The target is a DUF3757 domain-containing protein from Pseudomonas.

Target sequence: MRTLAHSLPLGTGLKATWVPLLLASLIACTTGTHLPNAIGMCPGVRSIEQVKQQEGYSYYAISPGGGWSGENPQAQEHYLKGLVFESAAILTVAQSPTRPEYHFVACDYVGPEPLAFLRLAKHFPDRPRAVGPNWTAQDYCEADSVEECQFTVLNPLP

Starting minibinder sequence: MVREVRFRPEGGRLRATIETDDGTRTMKAPYDPDNEDASLEYARYLVEQEVGRELISDDKYRFERA

Predicted complex (target, then binder):
């Protein structure tokens, strides 16, 4: 009779033996990896939601990526409908005695009325890098669409 | 530390020039000449957001009429 030892170690042991070796390879990959950089952009106007405040409105966007927020205490309800993207900026705020250095992208939208304006901001743990020819050396991008002011999100967290 | 903030009407907006210990920054803010006080109040808010939400003494702001 063929020994069950050959079949059992290879069958059950094959899975156990190969799985530990494969897991060791996966563990090595996971311990040394960072997520690849991602492409980000400002929210499109249609993705912006508004919330009435005691004065004016606050605004947020869940896409792309969530975490976009801003406010305009001078805003009226109808301003959002007329907003169009104008510009993006990549900014760093230096540390102070009360807080560490941080980075954010500011997305500016304008409408037809003089105070129809919105800045949405999102914070990033590492300073994003400007992508494309519409960015100045000062990390300012003025363009007709959010796709023309793309940036790389460095070291995104899982 | 912010040393001075100058607002100047320019092209239907306010141009803000922000002098800090780390250098000079510029930004734009909305401007309604029929509502200058509201415009300047919002512009100050935006400047504080730009530099980290630290209060800036009133004596550091200047409004330069064209």
């Amino acid at each position: 009779m063929r020994t069950l030892a050959h079949s059992l170690p290879l069958g059950t042991g094959l899975k156990a033996t190969w799985v530990p070796l494969l897991l060791a390879s996966l563990i090595a990959c996971t311990t040394g990896t960072h997520l690849p950089n991602a492409i980000g952009m400002c929210p499109g106007v249609r993705s912006i939601e508004q919330v009435k405040q005691q004065e004016g409105y606050s605004y947020y966007a869940i896409s792309p990526g969530g975490g976009w927020s801003g406010e305009n205490p001078q805003a009226q309800e109808h301003y959002l409908k007329g907003l169009v993207f104008e510009s993006a900026a990549i900014l760093t705020v230096a540390q102070s005695p009360t807080r560490p250095e941080y980075h954010f992208v500011a997305c500016d939208y304008v409408g037809p009325e003089p105070l129809a304006f919105l800045r949405l901001a999102k914070h990033f743990p590492d300073r994003p890098r400007a992508v494309g020819p519409n960015w100045t050396a000062q990390d300012y991008c003025e363009a007709d669409s959010v796709e023309e002011c793309q940036f790389t999100v460095l070291n995104p967290l899982p | 530390m912010v040393r001075e903030v100058r607002f100047r009407p320019e092209g239907g907006r306010l141009r803000a020039t922000i002098e800090t210990d780390d250098g000079t920054r510029t930004m734009k803010a909305p401007y309604d000449p029929d509502n200058e006080d509201a415009s300047l109040e919002y512009a100050r808010y935006l400047v504080e957001q730009e530099v980290g939400r630290e209060l800036i003494s009133d004596d550091k702001y200047r409004f330069e009429r064209a």

All structures and binding changes below are computed rather than measured, and reflect how a predictive model judges each variant's interface.

## Variant 1: P30A and A38M

Substituting P30A in a binder loop and A38M in helix 1 makes binding less likely, by the model. A30 still rests against target L115 and F117, M38 still meets target Q74, and binder L55 gains contact with target A94 and S96. The contacts do not explain the decline, although proline may help hold the loop in shape. The starting design remains the current lead.

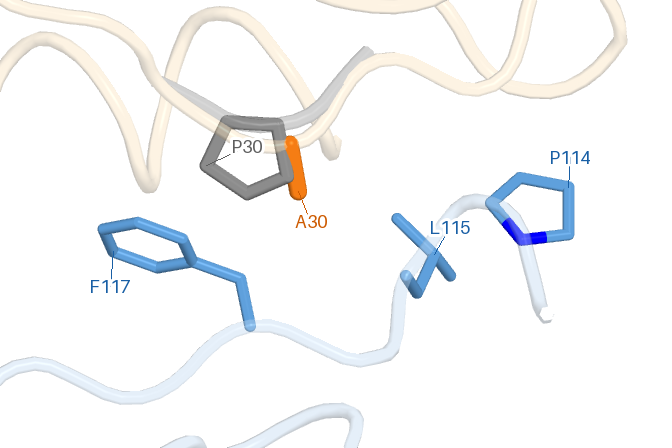
P30A near target P114, L115 and F117, with the old side chain gray, the new one orange and target residues blue, as in all close-ups. Dashes in these pictures mark polar contacts in a single prediction; the text goes by what most predictions agree on, which may be fewer bonds.

## Variant 2: A38V and E50P

With A38V and E50P, both in helix 1, the binder is predicted to be far less likely to bind. V38 keeps the contact with target Q74, but P50 loses both the packing against target L91 and the salt bridge to target R119. Proline also lacks the backbone NH used in helical hydrogen bonding, making E50P the more plausible cause. Neither substitution is kept.

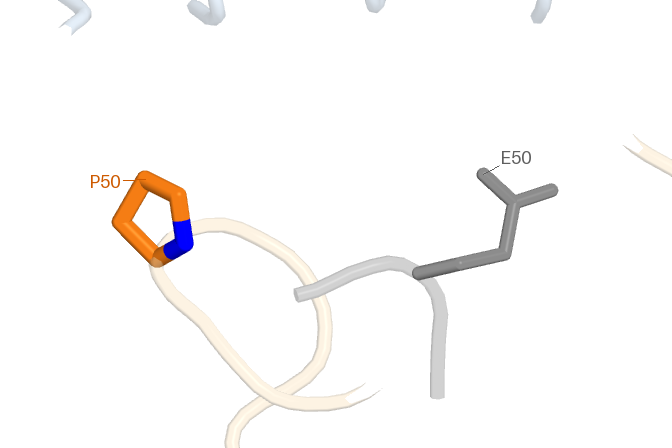
E50P, with the old binder superimposed on the new pose and no target residue near enough to draw.

## Variant 3: Y31K and Y42R

The loop substitution Y31K, together with Y42R in helix 1, sharply lowers the modelled likelihood of binding. In the lead, Y31 only grazes target P114 and L115, whereas Y42 hydrogen-bonds to the backbone of target E71 and lies against N72, P73 and F117. The variant cannot be placed reliably on the target, so its contacts are unknown. Flexible, charged chains may replace these rings poorly, and the pair is dropped.

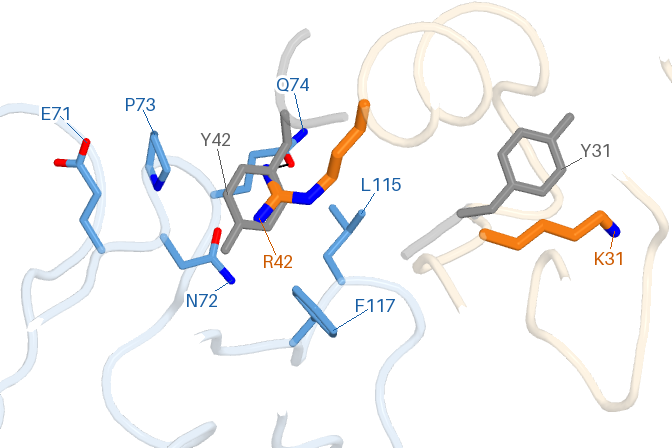
Y42R and Y31K, with target E71, N72, P73, Q74, L115 and F117.

## Variant 4: R53E and E54D

R53E and E54D, in the loop after helix 1, give a binder that the model finds more likely to bind. Position 53 has no persistent target contact with either side chain, and D54 gives up the marginal approach of E54 to target S96 and R99. No new contact accounts for the gain, though a more negative loop might suit the nearby positive charge of R99. This variant becomes the current lead.

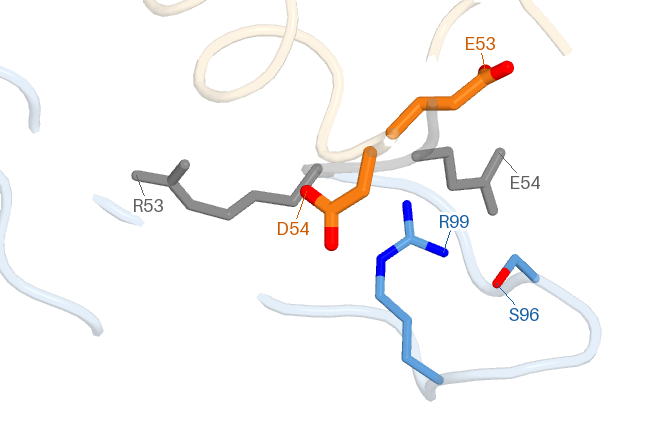
E54D and R53E, with target S96 and R99.

## Variant 5: D32E and Y42V

Binding is predicted to be less likely after D32E in a loop and Y42V in helix 1. E32 preserves the contacts with target P114 and L115. V42 touches target P73 and Q74 but loses N72, F117 and the hydrogen bond to the E71 backbone, suggesting that valine is too short to span this patch. New contacts from binder E41 to target P73 and binder Q49 to target R119 do not appear to compensate. The lead is unchanged.

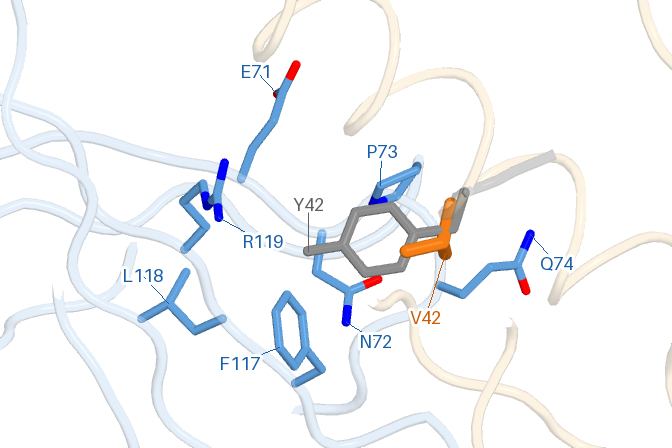
Y42V amid target E71, N72, P73, Q74, F117 and R119.

## Variant 6: Y31F and Y45M

Pairing Y31F in a loop with Y45M in helix 1 raises the computed likelihood of binding. F31, like the tyrosine, only brushes target P114 and L115. M45 retains the contact with target E71 and adds P73, while binder Y42 gains a hydrogen bond to the backbone of target F117. Flexible methionine may let the helix settle more closely, although the two substitutions' effects cannot be separated. Both enter the current lead.

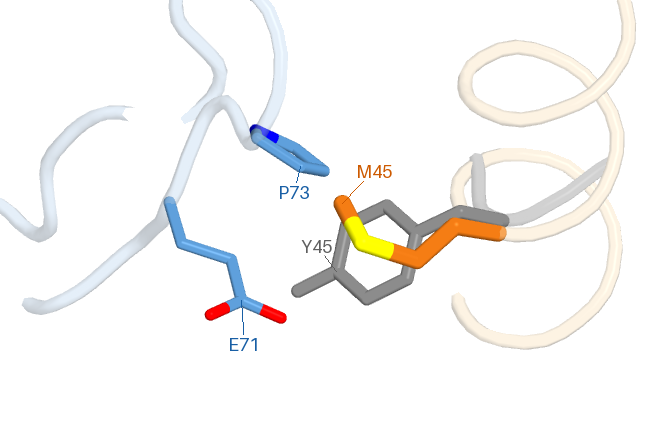
Y45M beside target E71 and P73.

## Variant 7: R13F and P30K

A variant carrying R13F in strand 2 and P30K in a loop is much less likely to bind, by the model. F13 trades the salt bridge with target E86 for nonpolar contact with V110. K30 keeps target L115 and F117, adds P114 and hydrogen-bonds to the backbones of G111 and E113. These additions may be outweighed by the lost charge pair, the lost rigidity of proline, or both. The variant is set aside.

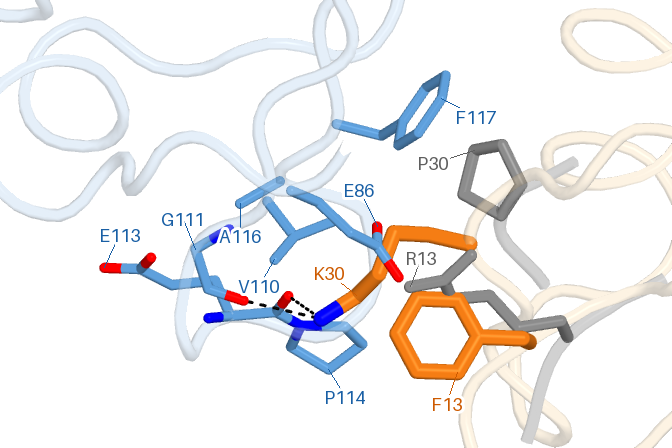
P30K and R13F, with target E86, V110, G111, E113, P114 and F117.

## Variant 8: V51E and G52L

V51E and G52L, where helix 1 runs into a loop, reduce the predicted chance of binding. Position 51 stays peripheral, moving from the edge of target V93 to that of R99 and Y102. L52 meets target Y102 and H123 but loses glycine's backbone hydrogen bond to R99. Binder K28 gains a salt bridge to target E86, a hydrogen bond to S87 and contact with D108, while binder E50 leaves target L91. The binder seems to shift, perhaps because leucine cannot turn as glycine does. The current lead stands.

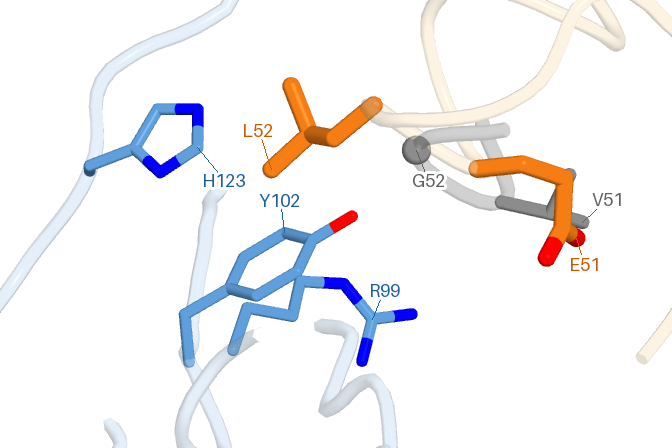
G52L and V51E near target R99, Y102 and H123, with the old binder overlaid on the new pose.

## Variant 9: Y42F and E53V

With Y42F in helix 1 and E53V in the following loop, the binder is about as likely to bind as the current lead, by the model. F42 loses the hydrogen bonds to the backbones of target E71 and F117, but keeps the ring contacts with N72, P73 and F117 and adds Q74. Position 53 stays clear of the target. This suggests that the ring at 42 matters more than its hydroxyl, and that a negative charge at 53 is dispensable. Neither substitution is adopted.

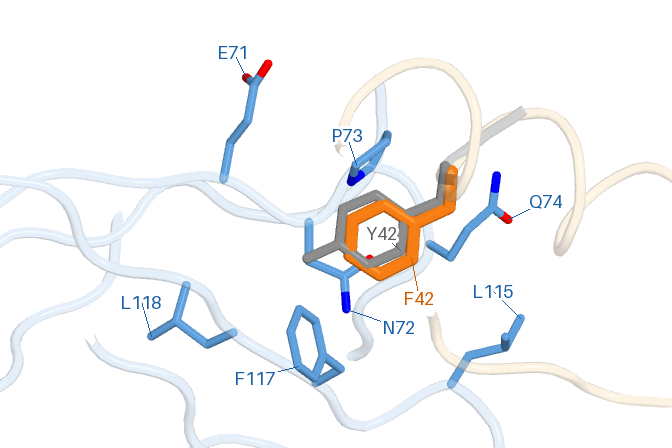
Y42F among target E71, N72, P73, Q74 and F117.

## Variant 10: A29L and L55H

The model rates binding as more likely with A29L in strand 3 and L55H in the loop after helix 1. Neither position makes lasting contact with the target, before or after. However, binder K28 now forms a salt bridge with target E142. The benefit may be indirect, for example through an adjustment of the strand bearing K28, but cannot be assigned to either substitution. Both are carried forward in the current lead.

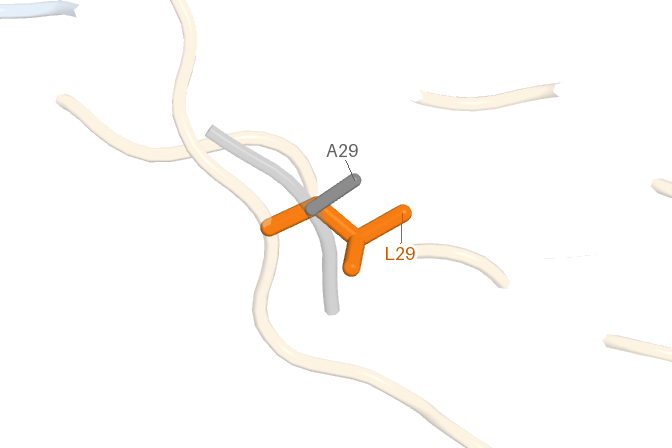
A29L, with no target residue close enough to be shown.

## Variant 11: R13Q and L46I

R13Q in strand 2 and L46I in helix 1 leave the binder less likely to bind, according to the model. Neutral Q13 gives up the salt bridge to target E86, and the one between binder K28 and target E142 also disappears. I46 keeps target F117 and adds R119. The missing charge pairs offer one explanation, though isoleucine's branching close to the backbone may also suit the helix less well. The lead is retained.

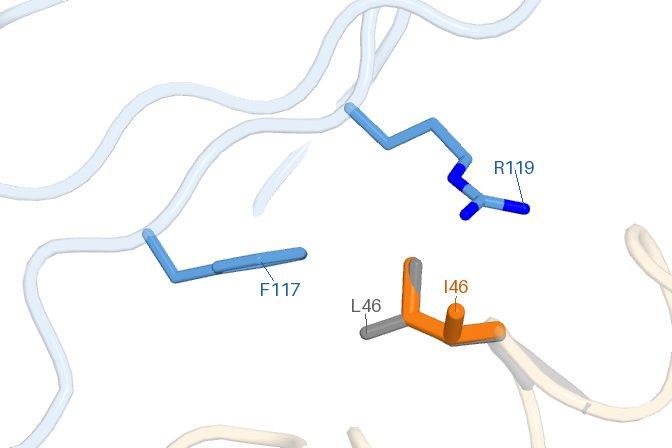
L46I next to target F117 and R119.

## Variant 12: Y42R and D54E

Combining Y42R in helix 1 with the loop reversion D54E lowers the predicted likelihood of binding. R42 hydrogen-bonds to target N72 and the F117 backbone and lies against N72, Q74 and F117, but loses P73 and the bond to the E71 backbone. Binder P30, A38 and M45 also lose their contacts with target L115, Q74 and E71, respectively. As position 54 stays off the target, the likelier explanation is that arginine seats the helix less well than a ring does. The pair is not kept.

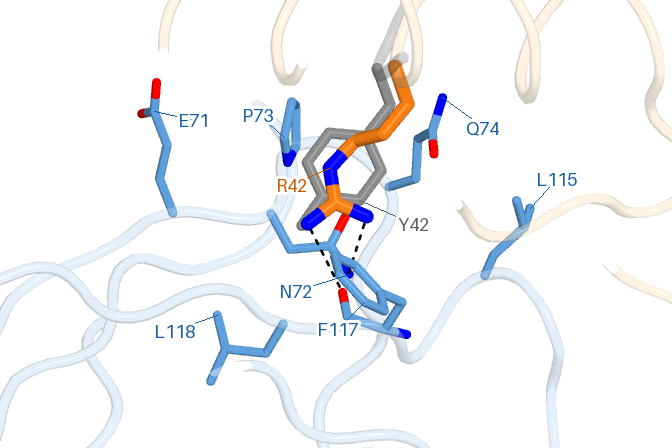
Y42R with target E71, N72, P73, Q74, L115 and F117.

## Variant 13: R13N and E50L

Modelled binding becomes far less likely with R13N in strand 2 and E50L in helix 1. N13 no longer engages target E86. L50 still lies against target L91 but cannot pair with R119, which instead hydrogen-bonds to the backbone of binder L46. Removing both salt bridges probably drives the decline, though their shares are unknown. The current lead is unaltered.

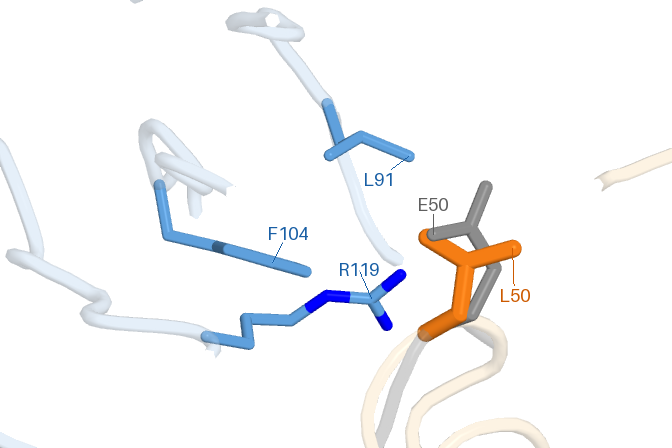
E50L near target L91, F104 and R119.

## Variant 14: S39F and G52L

S39F in helix 1 and G52L in the loop beyond it make the binder much less likely to bind in the prediction. In the lead, S39 skims target L115 and the G52 backbone hydrogen-bonds to target R99. The variant's placement is too uncertain to assign contacts. Both substitutions put bulk where a small residue stood, which could crowd the interface or strain the fold. Neither is carried forward.

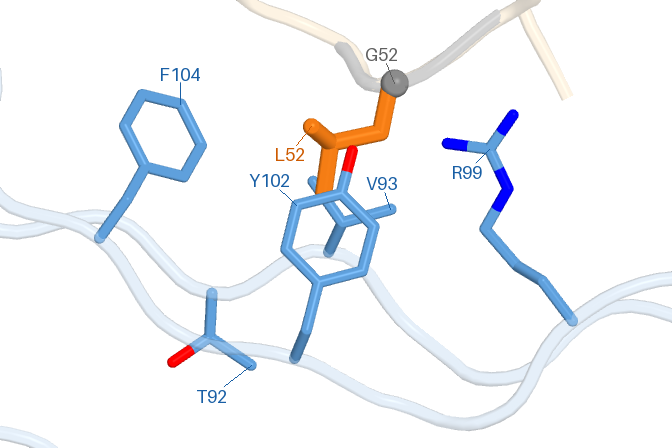
G52L near target T92, V93, R99, Y102 and F104, with the variant superimposed on the earlier design's pose.

## Variant 15: M45F and L46M

The adjacent helix 1 substitutions M45F and L46M yield a binder less likely to bind, by the model. F45 keeps target E71 but loses P73, while M46 keeps target F117 and adds R119. Binder Y42 loses its hydrogen bonds to the target backbone and picks up target Q74, which binder A38 no longer touches. This roughly reverses the gains in variant 6, consistent with a ring at 45 fitting less well than methionine, although M46 may contribute. The lead stays as it is.

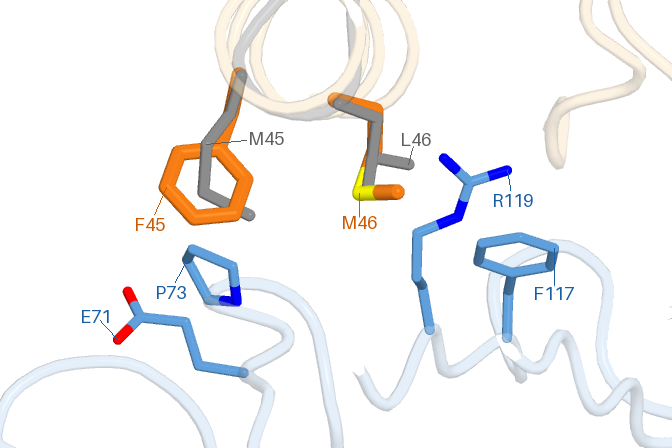
M45F and L46M, with target E71, P73, F117 and R119.

## Variant 16: R13D and L46S

Introducing R13D in strand 2 and L46S in helix 1 greatly reduces the computed chance of binding. No dependable binding arrangement emerges, so only the lead's contacts can guide interpretation. Aspartate would put a like charge near target E86, where arginine formed a salt bridge, and small, polar serine would cover target F117 poorly compared with leucine. The variant is discarded.

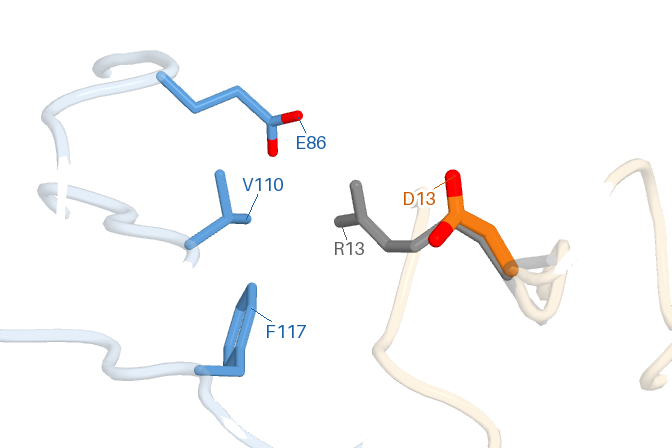
R13D near target E86, V110 and F117, with the variant overlaid on the earlier design's pose.

## Variant 17: R13Y and L46F

With R13Y in strand 2 and L46F in helix 1, the model finds the binder far less likely to bind. Its position on the target is again uncertain. Tyrosine lacks the charge with which R13 pairs with target E86, and phenylalanine may be too bulky for the space L46 fills against target F117. Either could contribute, and neither is kept.

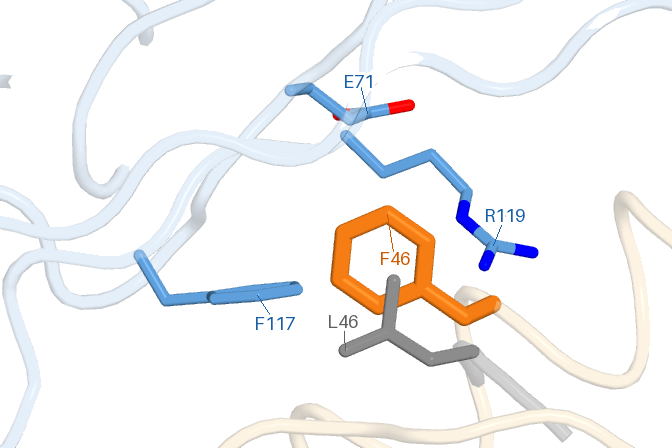
L46F with target E71, F117 and R119.

## What the predictions favor

The best design overall is variant 10, which carries A29L, Y31F, Y45M, R53E, E54D and L55H. It has a confidently modelled interface and is predicted to be far more likely to bind than the starting design.

Final sequence: MVREVRFRPEGGRLRATIETDDGTRTMKLPFDPDNEDASLEYARMLVEQEVGEDHISDDKYRFERA

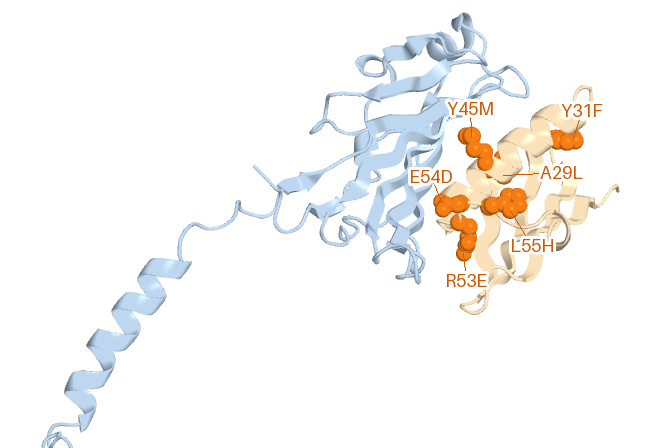
The final complex, with the target pale blue, the binder pale orange and side chains that differ from the start shown as orange spheres.

Every variant changes two residues, so preferences at single positions are inferences. The predictions favor a largely nonpolar core over target F117 and P73. On the binder, this means an aromatic ring at 42, either tyrosine or phenylalanine, with flexible methionine at 45 and leucine at 46. Binder P30 and D32 cover the target loop containing P114 and L115, and A38 meets target Q74.

Around this core, the model favors complementary charges: binder R13 with target E86, binder E50 with target R119 and, with less evidence, binder K28 with target E142. Glycine appears preferred at binder position 52, where the backbone bonds to target R99. Positions with little or no target contact are also worth varying, since they hold most of the retained substitutions.

The predictions argue against removing the charge at 13 or 50, placing valine or arginine at 42, exchanging P30 or L46, putting proline into helix 1, and adding bulk at 52. Extra contacts generally do not help in these models when they come at the cost of the salt bridges or the fit around position 42.